Mutating a minibinder against an archaeal MoaD family protein

The binder covers a largely nonpolar strand surface on its target, a MoaD family protein from Archaea, together with the neighbouring loops and the charged side of a helix.

Target sequence: MVRVKLFANFREIAGTRELEIDAESVEELLKKLEESYPEFSRLYEYAIVMVNGRSVDDFSVRLEKNDVVALLPPVSGG

Starting binder, 88 residues: PSKKEIVKILYEKIKELREKAKARGIDFENYLKKPYKSKEDAYDTYELVDDYNFIKKDYRKYVKSGDEKDLDELQKEMEEFEEKYLNQ

Backbone model:
């Protein structure tokens, strides 16, 4: 299981700040989350995705058991 | 107290929460780009700023609604924020 930390609109839509999900890549994780929360799809273009505290631009990045993925708001929204 | 008086008191208290967090080193404007010594420090900061932003959102919700349930939720969030982040 991969841990997912949800911030901003992700947290609001899901009604929780944290959940666990089975996924082998960031791309798979994002697709599975979108199946549960369709509104997530419109947020992904501008979101910051972090794996274990490091941002990733390449969503094919592989995930391992107990990895922590964070979905954060865009930096330019301030 | 009137609802307008309550709104003013909450506004000042919410502003105070932000100032106390800033005094403890929180950079609300640049926290996503700031280098951190550990991922735990980074995530702790992200959670604090996120909780603060939800307080601001729920403040605006109460101002618009005037609903006592919205006030109760806001006050609970403010108390939890202070206890979790500011009473150390």
């Amino acid at each position: 299981m991969v841990r997912v930390k949800l911030f901003a609109n992700f947290r609001e839509i899901a009604g929780t700040r944290e959940l666990e999900i089975d996924a082998e890549s960031v791309e798979e994780l994002l697709k599975k989350l979108e199946e549960s929360y369709p509104e997530f799809s419109r947020l992904y273009e501008y979101a910051i995705v972090m794996v274990n505290g490091r941002s990733v631009d390449d969503f094919s990045v592989r995930l391992e058991k107990n990895d922590v993925v964070a979905l954060l708001p865009p930096v330019s929204g301030g | 107290p009137s609802k307008k008086e309550i709104v003013k008191i909450l506004y000042e208290k919410i502003k105070e929460l932000r100032e106390k967090a800033k005094a403890r080193g929180i950079d609300f404007e640049n926290y996503l780009k700031k280098p951190y010594k550990s991922k735990e420090d980074a995530y702790d900061t992200y959670e604090l700023v996120d909780d603060y932003n939800f307080i601001k959102k729920d403040y605006r919700k109460y101002v618009k609604s005037g609903d006592e349930k919205d006030l109760d939720e806001l006050q609970k969030e403010m108390e939890e924020f202070e206890e979790k982040y500011l009473n150390q």

Most starting contacts come from the binder's second helix. Its Y43 and Y46 lie across the target's strands, its E47, D50 and D51 face the target's basic K5, R11 and R17, and its F54 and K57 meet the target's helix. All structures and binding changes described here are computed, not measured in a laboratory. Each step makes one mutation in the reference, the best design so far.

1. Consider L32R. It is predicted to leave binding about the same. The binder's loop residue L32 rests against target L72, whereas the arginine touches target A8 in a different binding pose. The new arrangement offers no clear advantage, and the starting design remains the reference.

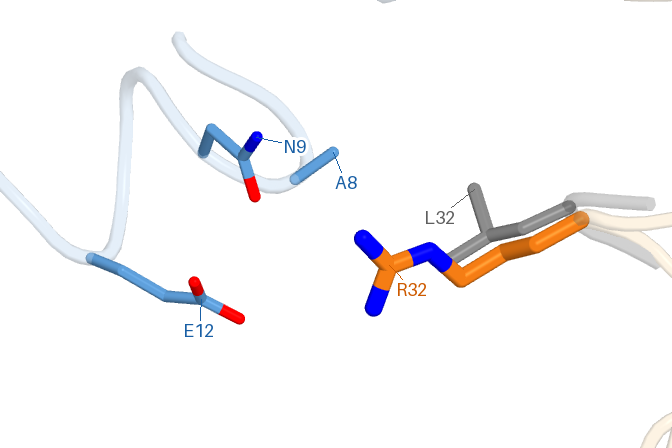
L32R near target A8, N9 and E12, with the old binder laid onto the new pose; the old side chain is gray, the new one orange and target residues blue. Each close-up shows one of several predicted models, with close polar atoms joined by dashes; a bond that most other predictions lack is treated as absent in the text.

2. With E47Y, the binder is expected to bind much less avidly. E47, on the second helix, forms a salt bridge with target K5 and lies against target F7. The mutant cannot be placed reliably on the target, plausibly because tyrosine removes the charge and adds bulk. The mutation is dropped.

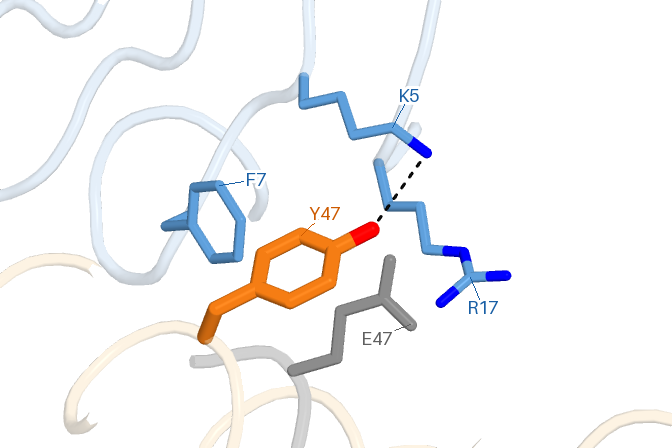
E47Y with target K5, F7 and R17.

3. Once D51N is in the sequence, predicted affinity is lower. D51, a helical turn further on, pairs with target R11 and R17, and no dependable pose emerges for the mutant. Asparagine is nearly the same size but neutral, which suggests that the charge is what matters. D51 stays.

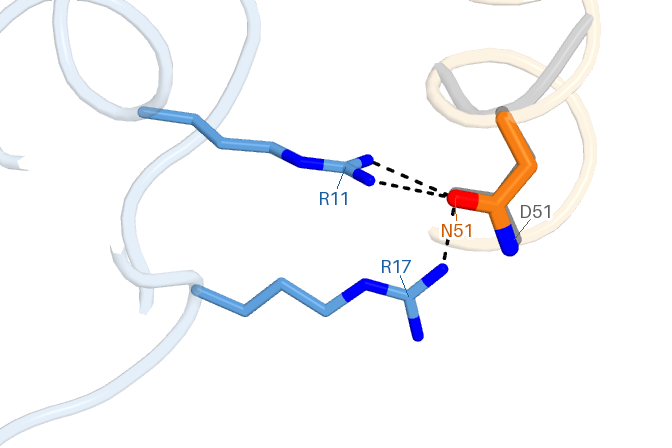
D51N with target R11 and R17.

4. Take F54L next. It is predicted to hurt binding severely. The ring of F54, on the second helix, covers target A8, R11 and E12. With leucine the binder's placement is uncertain; a smaller, branched side chain may be unable to replace that broad, flat contact. The reference is unchanged.

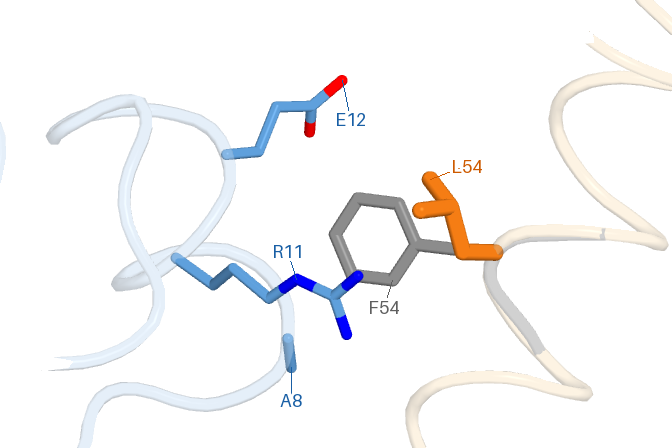
F54L laid onto the earlier design's pose, with target A8, R11 and E12.

5. With K33Q, the binder is expected to bind much as before. Lysine and glutamine both touch target V75 from this loop position, so the contact does not appear to need a positive charge. The mutation is not carried forward.

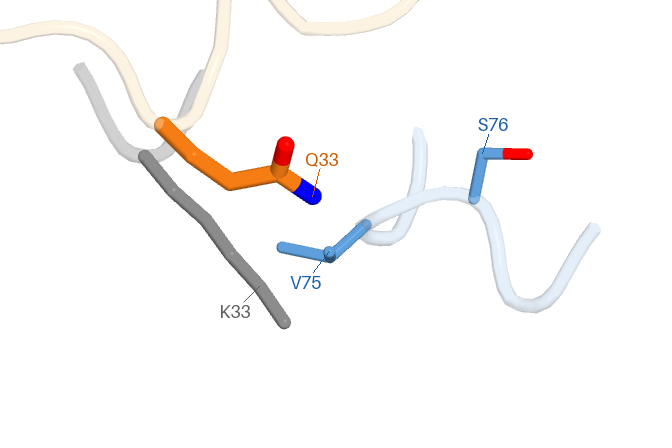
K33Q with target V75 and S76.

6. Once K39L is in place, computed affinity is higher. Early in the second helix, leucine sits against the target's loop residue N52, just as lysine does, so the contacts alone do not explain the gain. A less flexible, uncharged side chain may cost less to bury there. The K39L design becomes the reference.

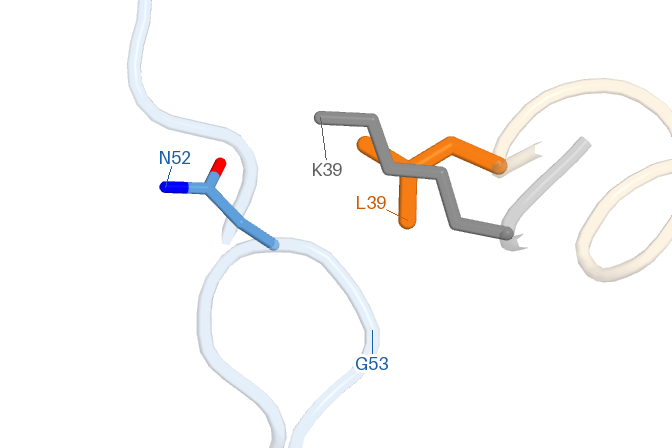
K39L with target N52 and G53.

7. Now consider Y46M. It greatly weakens predicted binding. From the second helix, Y46 spans the nonpolar strand residues F7, M50 and L72 of the target. The mutant has no trustworthy pose. Methionine is hydrophobic too, but probably lacks the breadth and rigidity this patch favors. Y46 is retained.

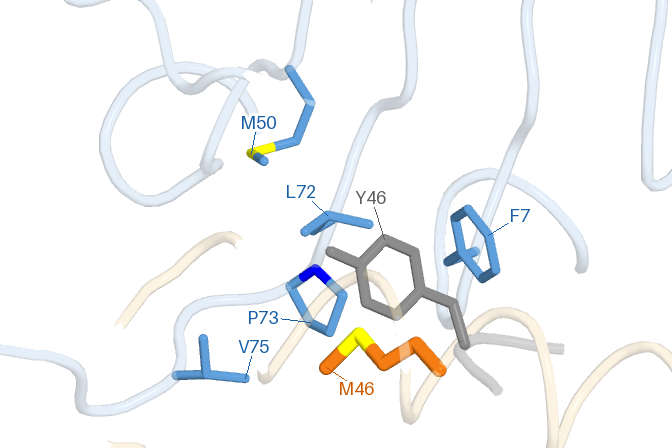
Y46M with target F7, M50, L72, P73 and V75.

8. With L32R added to K39L, modelled binding is about the same. In this reference, L32 touches target L72 and V75. Arginine keeps L72, gives up V75 and donates a hydrogen bond to the backbone of target P73, while binder L39 picks up target V68. These changes may roughly cancel, and the mutation is set aside.

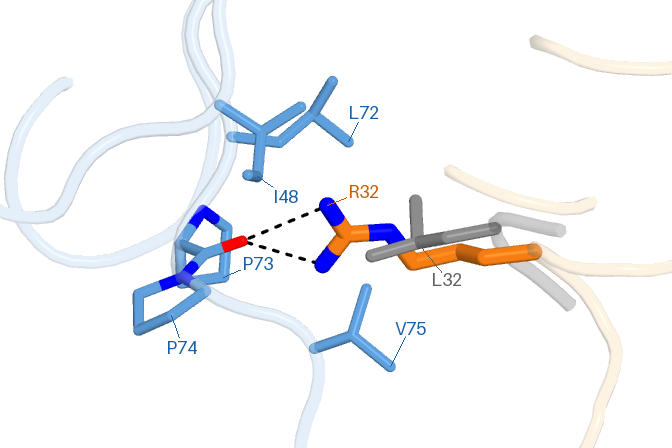
L32R with target I48, L72, P73, P74 and V75.

9. Once F54H is introduced, predicted affinity is far lower. The phenylalanine's contact with target A8, R11 and E12 gives way to an uncertain pose. Histidine is flat and aromatic, but smaller and more polar. Read alongside step 4, this suggests that the site prefers a ring that is both large and nonpolar. F54 stays.

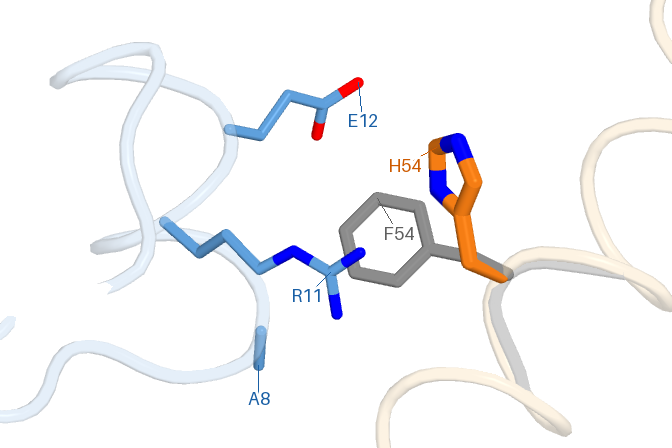
F54H laid onto the earlier design's pose, with target A8, R11 and E12.

10. Turn to Y43R. It is predicted to damage binding badly. Y43, on the second helix, lies over target K5, V68 and A70 and hydrogen bonds to the backbone of target G53. The mutant finds no convincing placement. Arginine would replace a ring on nonpolar surface and bring positive charge near K5, either of which could be costly. It is rejected.

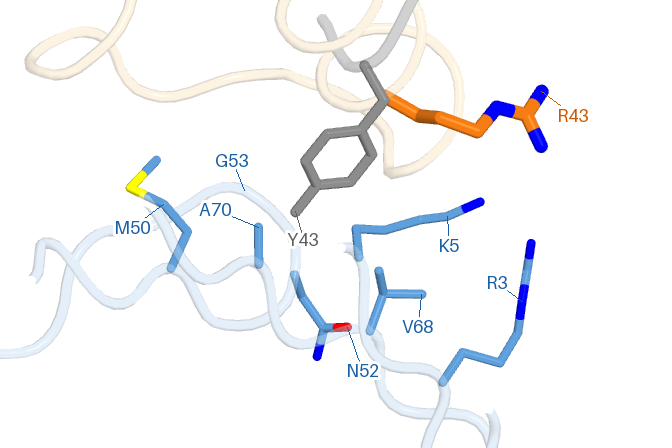
Y43R with target R3, K5, M50, N52, G53, V68 and A70.

11. With D50S, the binder is expected to hold the target far more weakly. D50, in the middle of the second helix, touches target F7, accepts a hydrogen bond from the backbone of A8 and forms a salt bridge with R11. The mutant's pose is unreliable, and serine is probably too short, as well as lacking the charge, to fill these roles. D50 is kept.

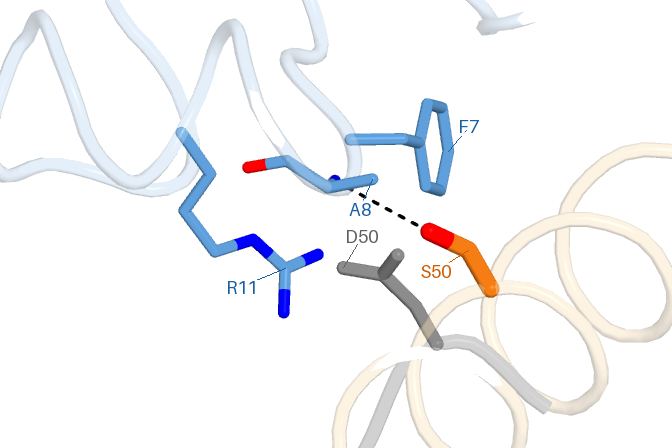
D50S with target F7, A8 and R11.

12. Once K37D is in the sequence, computed affinity falls sharply. Neither side chain at this loop position makes a lasting contact with the target, yet the pose shifts. Binder L32 leaves target L72, binder Y43 leaves target V68, and binder E47 loses the salt bridge it makes with target R17 in the reference. The charge reversal may act indirectly, perhaps by altering the loop ahead of the second helix. K37 remains.

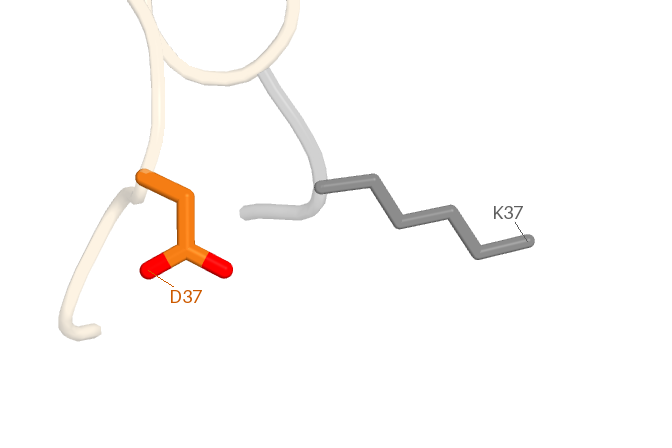
K37D with the old binder laid onto the new pose and no target residue close enough to draw.

13. Consider E47D. It is predicted to help binding. In the reference, E47 pairs with target K5 and R17 and lies against F7. The shorter aspartate only grazes F7 and R17, and binder L32 loses target V75, so the contacts do not account for the improvement. Together with step 2, the result suggests that a compact acidic residue suits this position. K39L+E47D becomes the reference.

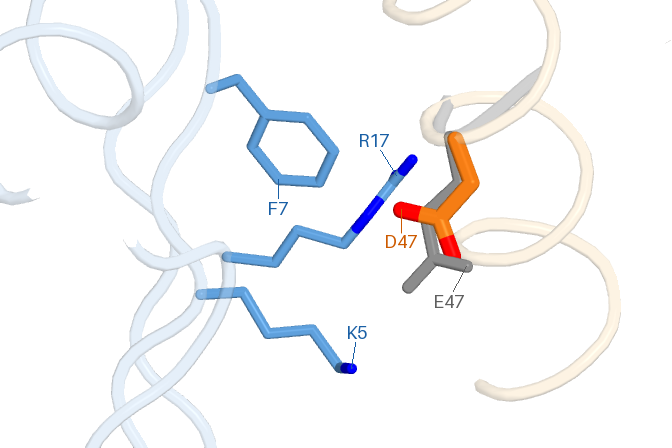
E47D with target K5, F7 and R17.

14. With L39A, the binder is predicted to bind less avidly. Leucine rests on target N52, whereas alanine hardly reaches N52 or G53. Elsewhere, binder D47 gains a salt bridge with target K5, and binder F54 loses target A8. Since leucine outperforms both lysine and alanine, the position seems to favor nonpolar bulk. L39 stays.

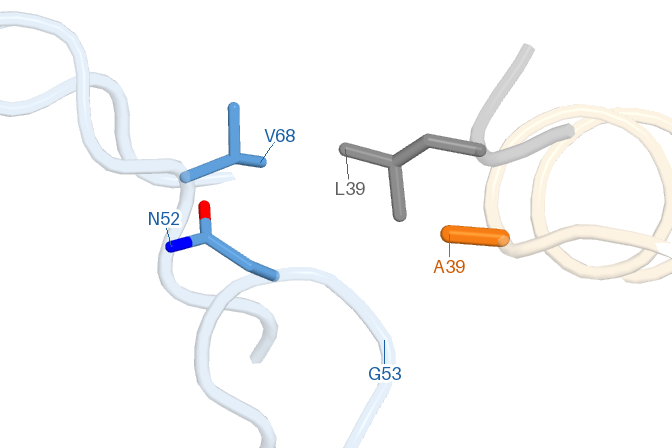
L39A with target N52, G53 and V68.

15. Once L32R joins K39L+E47D, modelled affinity is higher. Leucine here touches only target L72. Arginine lies along both L72 and V75 and hydrogen bonds to the backbone of target P73, while binder D47 gains a salt bridge with target K5. The mutation is neutral in steps 1 and 8, so its value appears to depend on the background: here it adds the V75 contact that it sacrifices in step 8. L32R+K39L+E47D becomes the reference.

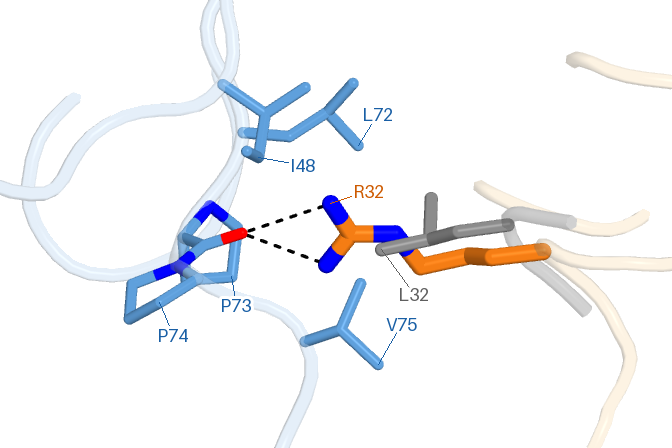
L32R with target I48, L72, P73, P74 and V75.

16. Take Y46L. It is predicted to weaken binding greatly. Leucine still touches target F7 and L72, as tyrosine does, but binder L39 loses target V68 and binder D47 loses its salt bridge with target R17. Since methionine also fares poorly, the ring may help seat the whole helix. The mutation is discarded.

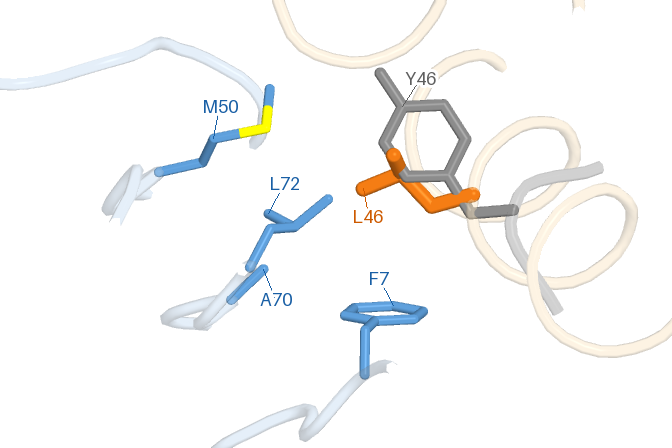
Y46L with target F7, M50, A70 and L72.

The best design is L32R+K39L+E47D. Its interface is modelled with confidence, and it is predicted to bind far better than the starting binder.

Final sequence: PSKKEIVKILYEKIKELREKAKARGIDFENYRKKPYKSLEDAYDTYDLVDDYNFIKKDYRKYVKSGDEKDLDELQKEMEEFEEKYLNQ

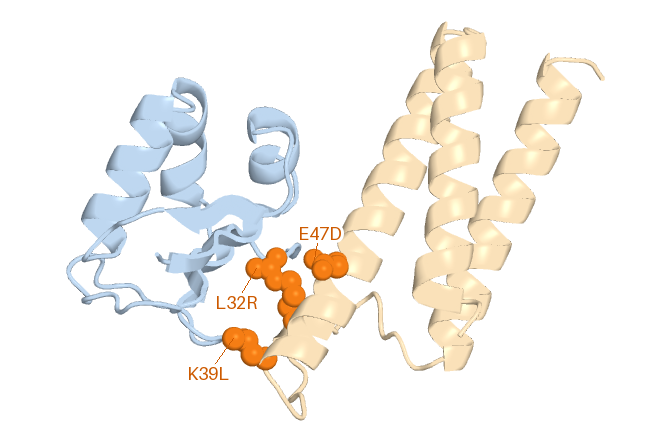
The final complex, with the target pale blue, the binder pale orange and the side chains of L32R+K39L+E47D as orange spheres.

Against this target, the predictions favor a helix that presents both aromatic and acidic side chains. Binder Y43 covers target K5, V68 and A70, Y46 covers target F7 and L72, and F54 covers target A8, R11 and E12. Aspartates at binder positions 47, 50 and 51 complement the target's K5, R11 and R17, with D50 also engaging the backbone of A8. At the edge of the site, leucine is favored at binder position 39, against target N52 and V68. Arginine at position 32 follows the target from L72 to V75, but shows a predicted benefit only in the design that already has L39 and D47.

The predictions argue against trading the rings for aliphatic, basic or smaller polar side chains, neutralizing the acids, or shrinking position 39 to alanine. They also disfavor aspartate at binder position 37, even though that residue lies outside the modelled interface.